Biochemist: The target is a bacterial glyoxalase/bleomycin resistance/dioxygenase family protein: MIDVERVDYIRVPVKDIEEAKRFYGELLGLPLNPNSPDEDWVEYEAGNVTLAVMTPHTHDYEFTPLPPGTLALRVADVAEAKAKLEAAGVQVNDMWDSGLCRGAGTRDPSGNPILLHRRYAPYPDGSKP

The starting nanobody, numbered sequentially, is: QVQLQESGGGLVQAGGSLRLSCAASGRTFSLFSQGWFRQAPGTEREFVAAITWSGGSTYYADSVKGRFTISIDKAKNTVYLQMNSLKPEDTAVYYCAALEWDDDDFFHQYWGQGTQVTVSS

Here is the predicted structure of the unmutated complex.
Amino acid sequence: MIDVERVDYIRVPVKDIEEAKRFYGELLGLPLNPNSPDEDWVEYEAGNVTLAVMTPHTHDYEFTPLPPGTLALRVADVAEAKAKLEAAGVQVNDMWDSGLCRGAGTRDPSGNPILLHRRYAPYPDGSKP
Amino acid sequence: QVQLQESGGGLVQAGGSLRLSCAASGRTFSLFSQGWFRQAPGTEREFVAAITWSGGSTYYADSVKGRFTISIDKAKNTVYLQMNSLKPEDTAVYYCAALEWDDDDFFHQYWGQGTQVTVSS
């Protein structure tokens, strides 16, 4: 059996790299990897995984946004994060509460679905989020 | 659209029991889960219990585990909350809530109007 250690990165296709840099780097505040491999492939650190933001058209791919549910980004407080995005002009859906998690859906400038997410119930192993 | 109608609230003595009902109407085939939240005056709304439509999985807040039981009658599109061993701290307005998957795999949440439960000592 192979031993998978972690998810190293998730590719995030975008239409415009400079728009994406403003969103992921400035608005979301994700740290930039200064050794990103080229100007059309920029890496942002999301804690336990890297978001590889790239333009598909410069790599001979047609643009297709991520499927729904691909990016659930943990925030400390969903209502606060929603308010901050709305103040910056980003539309964010109404917050929901499942009894385990709170969430609010939004989209990046290229239409990629993004879920602002916070689990507040203990995990099944009893650890706390 | 989905509409939720609670019933069964009222006044009950500590140690007593009450059963809440929540009838769902409209386009219920897209619902993921249904359950209850509650809110006492001067507090935030808090989760009580939920049940999934498809799998019959149930979830309870720690404060009600062992005392409350959630169940579903899919034929009547109705979810029930059996509340036993009631305590004065269970006094609140109880809101039925349902989560629906939309076409973008985000949740949309529906709320009932609320039903008062008052537990006297």

Structural biologist: All structures and binding outcomes here are predictions, with no measurements behind them.

Biochemist: The binder's Phe107, in CDR3, rests against the target's Trp96. How should F107W rank against the parent in binding?

Structural biologist: Below it, by prediction. Trp107 still meets Trp96, but the binder's Asp104 loses its salt bridge to target Arg107, and its Phe106 leaves target Ile114. The larger ring may displace the loop.

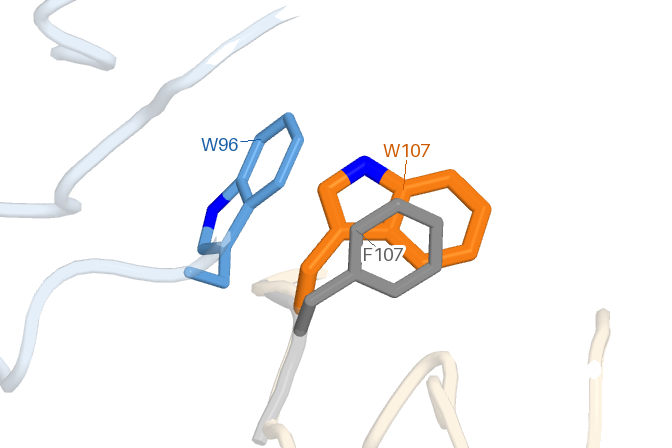
F107W beside target Trp96, with the old side chain gray, the new one orange and target residues blue. Only one of the repeated predictions is pictured each time, with dashes for its possible hydrogen bonds; the text counts only contacts that most of the models share.

Biochemist: In CDR3, Leu99 touches target Trp96 and Ser98, Asp104 pairs with target Arg107, and Asp105 meets target Pro68. Do L99S, D104T and D105L together disrupt association?

Structural biologist: Yes, severely, in the prediction. No reliable binding arrangement emerges. Losing both a hydrophobic contact and a charge pair could explain that.

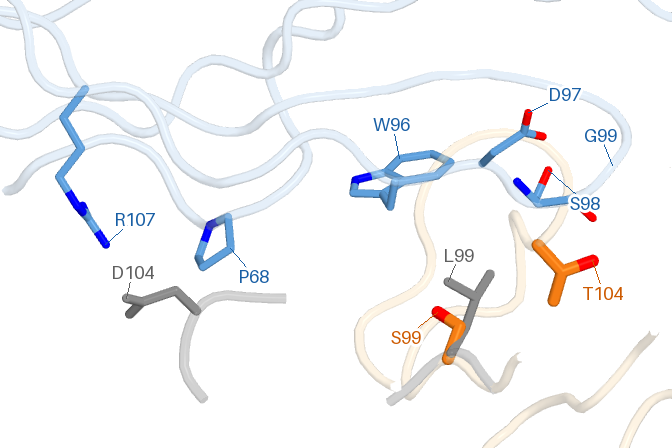
L99S and D104T overlaid on the parent's pose, near target Pro68, Trp96, Ser98 and Arg107.

Biochemist: CDR3's Phe106 lies on target Gly105, Pro113, Ile114 and Leu115, while Gln109 touches target Trp96 and Asp97, hydrogen-bonding to the latter's backbone. Would F106N with Q109R hurt binding?

Structural biologist: Yes, it's predicted to hurt badly, leaving the docking uncertain. Asparagine probably covers that nonpolar patch poorly, and arginine may miss the hydrogen bond.

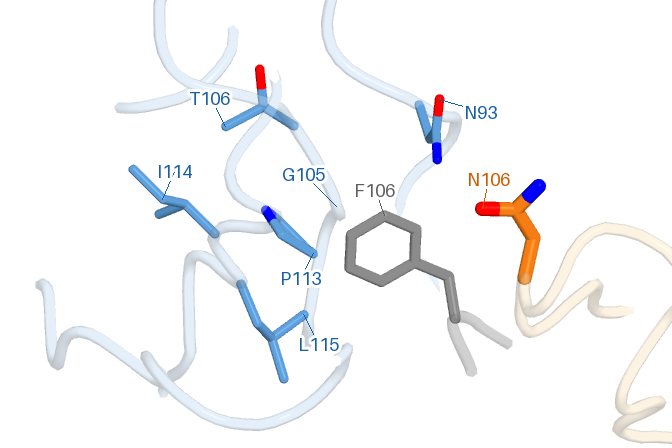
F106N overlaid on the parent's pose, near target Gly105, Pro113, Ile114 and Leu115.

Biochemist: Where does L99N alone rank, replacing the leucine against target Trp96 and Ser98?

Structural biologist: Far below the parent in predicted binding, with no dependable complex. Asparagine is roughly leucine's size but polar, so hydrophobic contact seems important here.

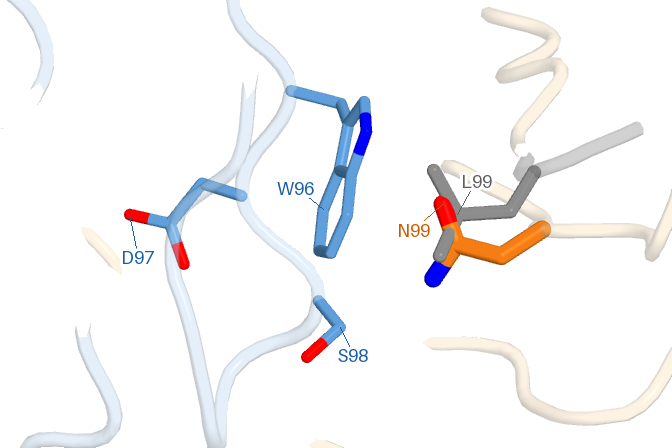
L99N beside target Trp96, Asp97 and Ser98.

Biochemist: Ser30 in CDR1 has no lasting target contact, and Asp105 touches target Pro68. Do S30G and D105G disrupt association?

Structural biologist: No, predicted association is essentially unaffected. Gly30 stays away and Gly105 only grazes Pro68, suggesting the aspartate contributes little. The parent is retained.

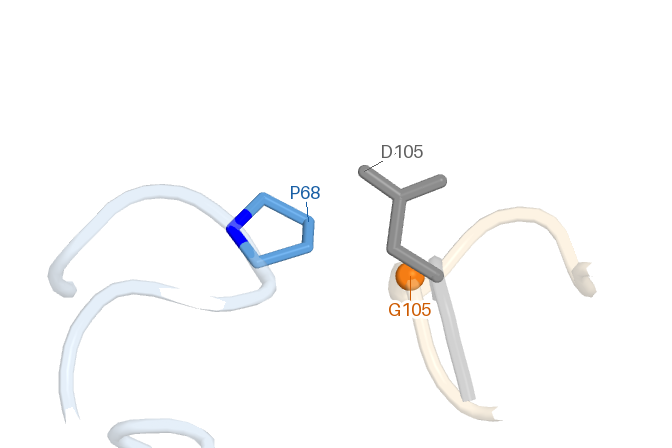
D105G beside target Pro68.

Biochemist: Ser54 in CDR2 doesn't consistently reach the target. Would S54I hurt?

Structural biologist: No, it's predicted to help, and this variant becomes the parent. Ile54 forms no persistent contact either, so the contacts don't explain the gain.

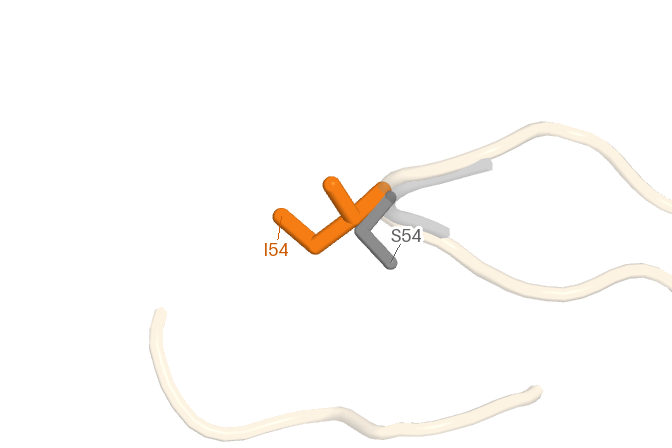
S54I, with no target residue near enough to draw.

Biochemist: Now Leu99 touches target Ser98, Asp104 pairs with target Arg107, and Phe106 covers target Gly105, Pro113 and Ile114. How does L99V with D104P and F106W rank?

Structural biologist: Far below the parent, as modelled. Val99 keeps Ser98, and Trp106 adds target Pro68 and Leu115. Binder Phe32 and Ser33 engage target Ser98, and binder Thr52 reaches target Leu100. But Pro104 cannot form the salt bridge, and the extra contacts may reflect a shifted, poorer fit.

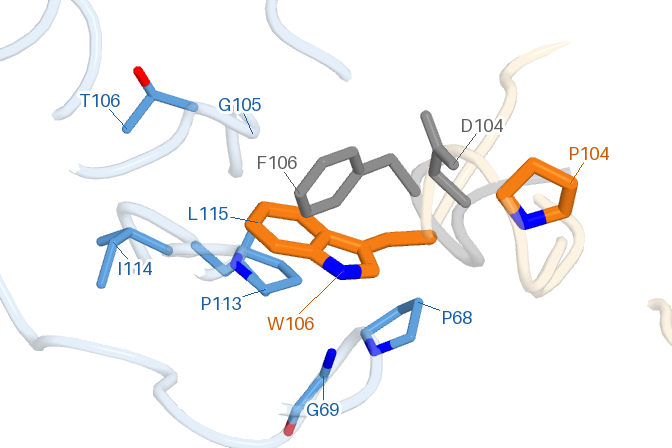
F106W and D104P near target Pro68, Gly105, Pro113, Ile114 and Leu115.

Biochemist: Thr52 in CDR2 lacks a stable contact in the parent, and Asp105 meets target Pro68. Do T52I and D105G disrupt association?

Structural biologist: No, association is predicted to improve, and both mutations join the parent. Ile52 has no regular partner and Gly105 just brushes Pro68. The earlier neutral variant containing D105G hints at Ile52, but nothing isolates it, and the contacts offer no explanation.

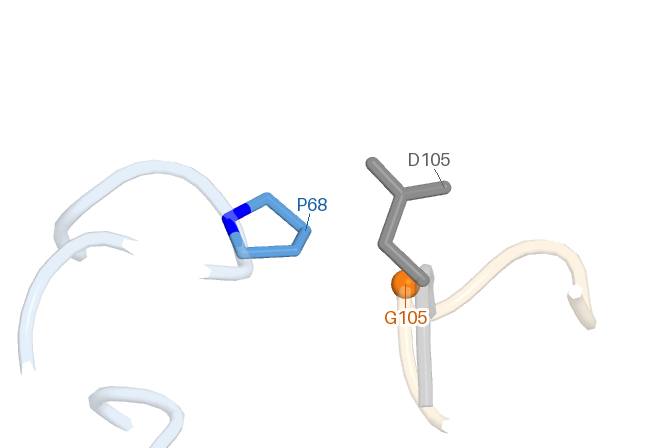
D105G next to target Pro68.

Biochemist: Leu99 sits against target Trp96 and Ser98, and Gly105 skims target Pro68. Would L99Y with G105V hurt?

Structural biologist: Yes, predicted binding suffers greatly, with no convincing placement. Tyrosine may crowd the leucine's site, or valine may restrict a loop that glycine leaves flexible.

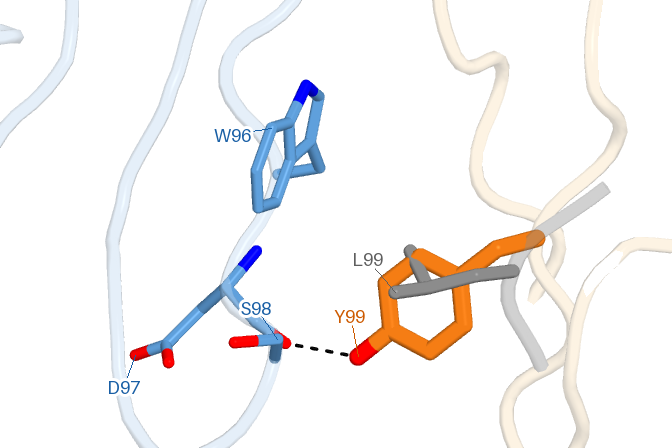
L99Y beside target Trp96, Asp97 and Ser98.

Biochemist: CDR2's Tyr59 now hydrogen-bonds to the backbone of target Ser98 and lies against Gly99 and Leu100. Leu99 meets target Trp96 and Ser98, and Phe106 target Gly105 and Pro113. Where does Y59R with L99F and F106L rank?

Structural biologist: Far below the parent in predicted binding, without a trustworthy complex. Reshaping these contact residues together probably spoils the fit, though their effects can't be separated.

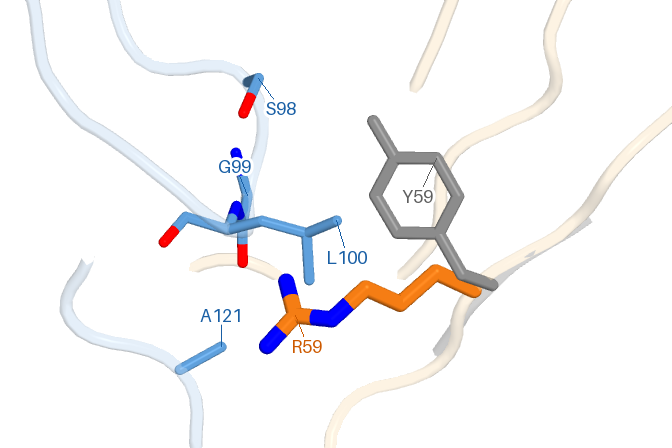
Y59R overlaid on the parent's pose, near target Ser98, Gly99 and Leu100.

Biochemist: Do Y59W, D104E and F106N disrupt association? Those positions hold the target's Ser98 to Leu100 loop, its Arg107, and its Gly105 and Pro113, respectively.

Structural biologist: Yes, the computed disruption is large. Trp59 keeps the hydrogen bond and Leu100 but loses Gly99. Glu104 only grazes target Pro68 and Arg107, and Asn106 hardly reaches target Asn93 and Gly105. Perhaps, without the phenyl ring, CDR3 sits too loosely for a salt bridge.

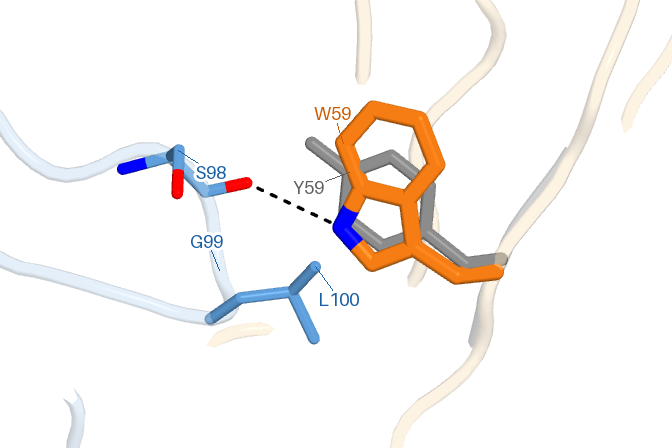
Y59W beside target Ser98, Gly99 and Leu100.

Biochemist: Tyr59 and Gln109 hydrogen-bond to the backbone at target Ser98 and Asp97, respectively, and Leu99 touches target Trp96 and Ser98. Would Y59V, L99H and Q109V hurt?

Structural biologist: Yes, they're predicted to hurt considerably, and the binder finds no clear position. Valine side chains cannot hydrogen-bond and histidine is more polar than leucine, so each could contribute.

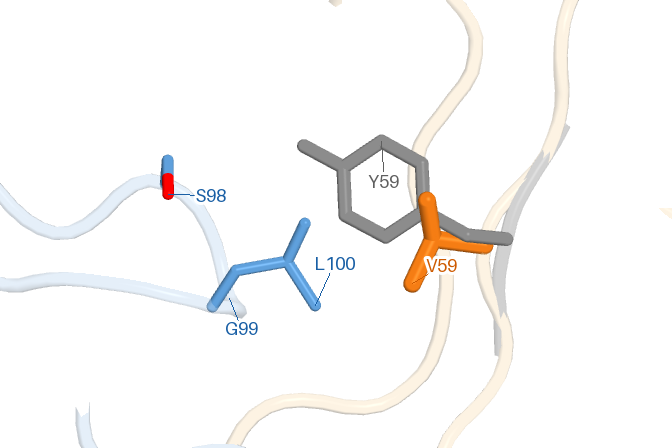
Y59V overlaid on the parent's pose, near target Ser98, Gly99 and Leu100.

Biochemist: How does L99V with D104S and F106I rank? The originals contact target Trp96 and Ser98, Arg107, and Gly105 and Pro113, respectively.

Structural biologist: Far below the parent, by prediction. Val99 keeps its partners, but Ser104 has no salt bridge, merely brushing target Pro68, and Ile106 disengages. Binder Tyr59 loses its hydrogen bond and target Gly99, while binder Phe32, Ser33 and Ile52 gain contacts at target Ser98 or Leu100. These apparently can't compensate.

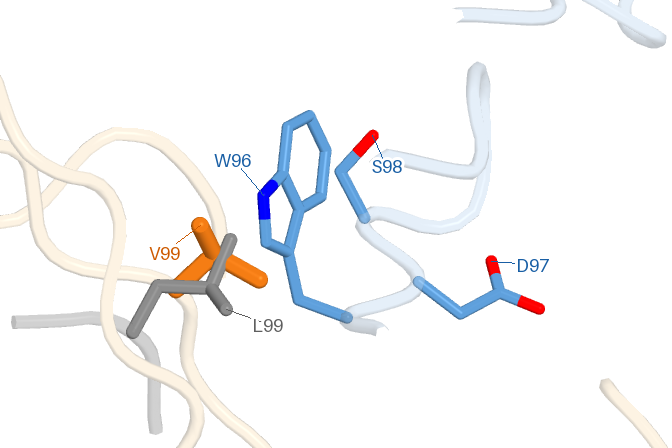
L99V beside target Trp96, Asp97 and Ser98.

Biochemist: Does L99K alone, at the contact with target Trp96 and Ser98, disrupt association?

Structural biologist: Yes, strongly, in the model, and no credible complex forms. Burying lysine's charge is probably costly, even with target Asp97 nearby.

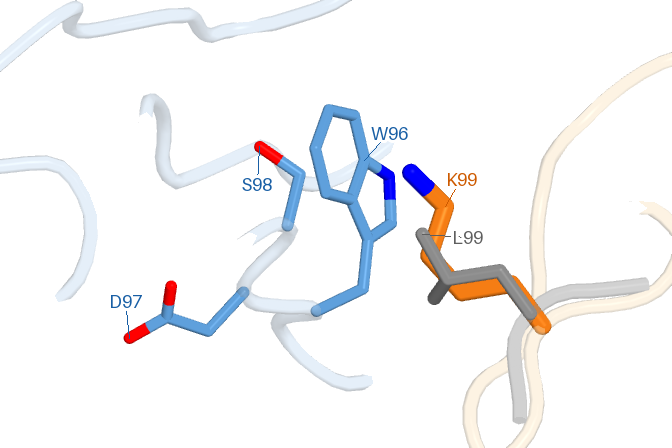
L99K near target Trp96, Asp97 and Ser98.

Biochemist: Would L99F hurt that same contact with target Trp96 and Ser98?

Structural biologist: Yes, it's predicted to hurt binding greatly, leaving the orientation unresolved. Phenylalanine is hydrophobic too, so the site seems to need leucine's shape as well.

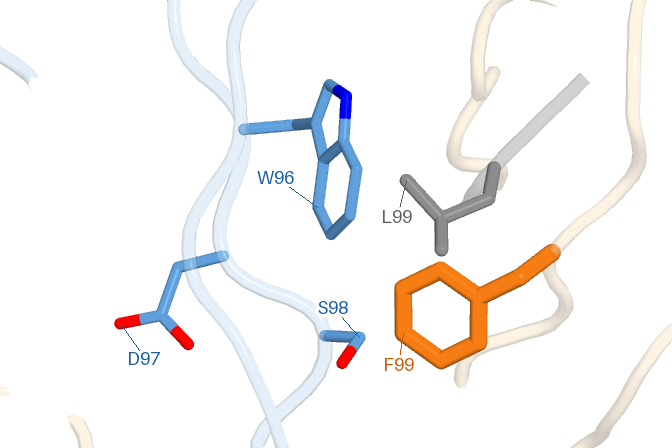
L99F near target Trp96, Asp97 and Ser98.

Biochemist: Phe107 rests on target Trp96. Where does F107H rank?

Structural biologist: Below the parent in predicted binding. His107 still touches Trp96, but its more polar ring probably suits that surface less well.

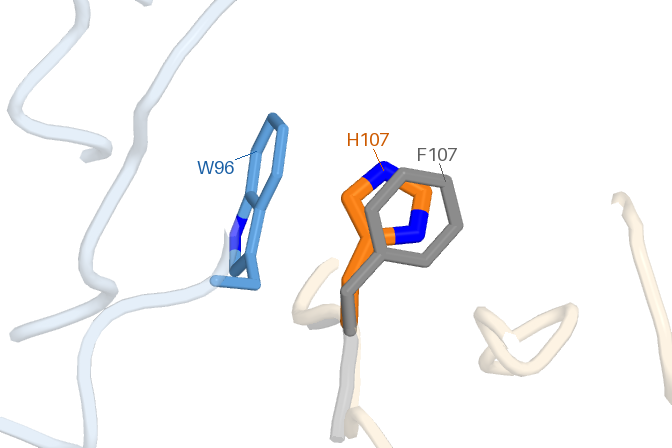
F107H beside target Trp96.

Biochemist: Tyr59 bonds to target Ser98's backbone, Gly105 skims target Pro68, and Gln109 touches target Trp96 and bonds to Asp97's backbone. Do Y59F, G105N and Q109N disrupt association?

Structural biologist: Yes, the predicted loss is large, with no well-defined complex. Phenylalanine lacks the hydroxyl and asparagine is shorter than glutamine, so both hydrogen bonds may go. Asn105 could also matter.

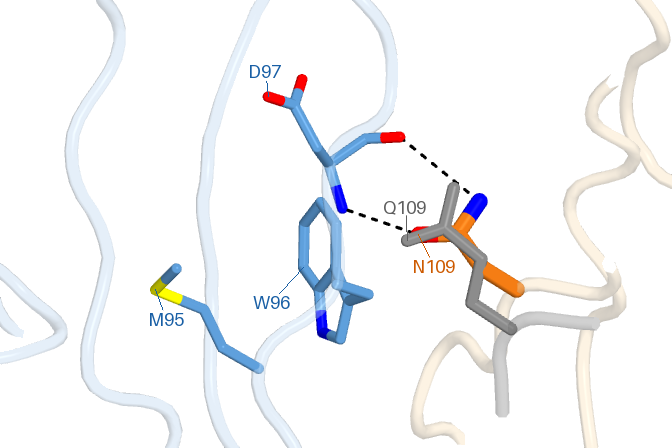
Q109N beside target Met95, Trp96 and Asp97.

Biochemist: CDR3's Glu100 has no sustained contact, Asp104 pairs with target Arg107, and Phe107 meets target Trp96. Would E100V, D104E and F107L hurt?

Structural biologist: No, they're predicted to help, and all are kept. Val100 stays off the target, Glu104 preserves the salt bridge, Leu107 rests on Trp96, and binder Phe106 now also touches target Arg107. The loop may settle more snugly, though no mutation can be credited alone.

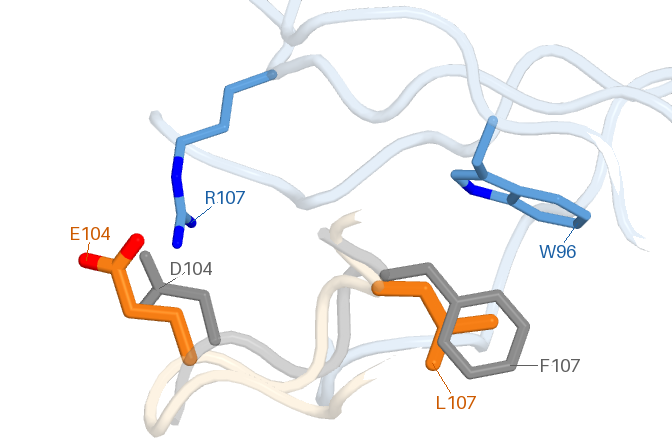
D104E and F107L beside target Arg107 and Trp96.

Biochemist: Which design comes out best overall?

Structural biologist: That last variant, carrying T52I, S54I, E100V, D104E, D105G and F107L. It has a confidently modelled interface and is predicted to bind far better than the start: QVQLQESGGGLVQAGGSLRLSCAASGRTFSLFSQGWFRQAPGTEREFVAAIIWIGGSTYYADSVKGRFTISIDKAKNTVYLQMNSLKPEDTAVYYCAALVWDDEGFLHQYWGQGTQVTVSS

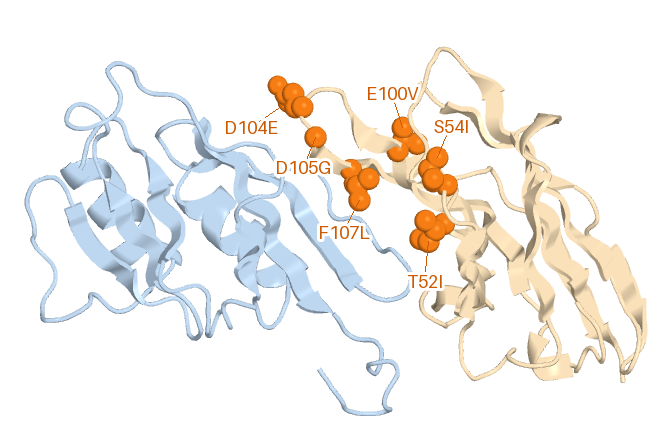
The final complex, with the target pale blue, the binder pale orange and side chains that differ from the start as orange spheres.

Biochemist: What does this target want from a binder?

Structural biologist: The predictions favor a close grip on the target loop from Trp96 to Leu100. Binder Leu99 meets Trp96 and Ser98, and polar, charged or aromatic replacements there are each strongly disfavored. Position 107 seems to need a moderately sized hydrophobe, phenylalanine or leucine, against Trp96, rather than tryptophan or histidine. Binder Tyr59 and Gln109 supply hydrogen bonds to the loop's backbone, while framework Phe37 and Phe47, never varied, touch target Asp97 and Gly99.

Nearby, the predictions favor phenylalanine at binder position 106, over target Gly105 and Pro113, and an acid at 104 to pair with target Arg107. The preferences at 59, 104, 106 and 109 are less certain because they come from combined mutations. Binder position 105 accepts glycine, and the isoleucines at 52 and 54 accompany predicted gains without lasting target contact. Avoid trading the central hydrophobic fit, backbone hydrogen bonds or salt bridge for extra contacts elsewhere.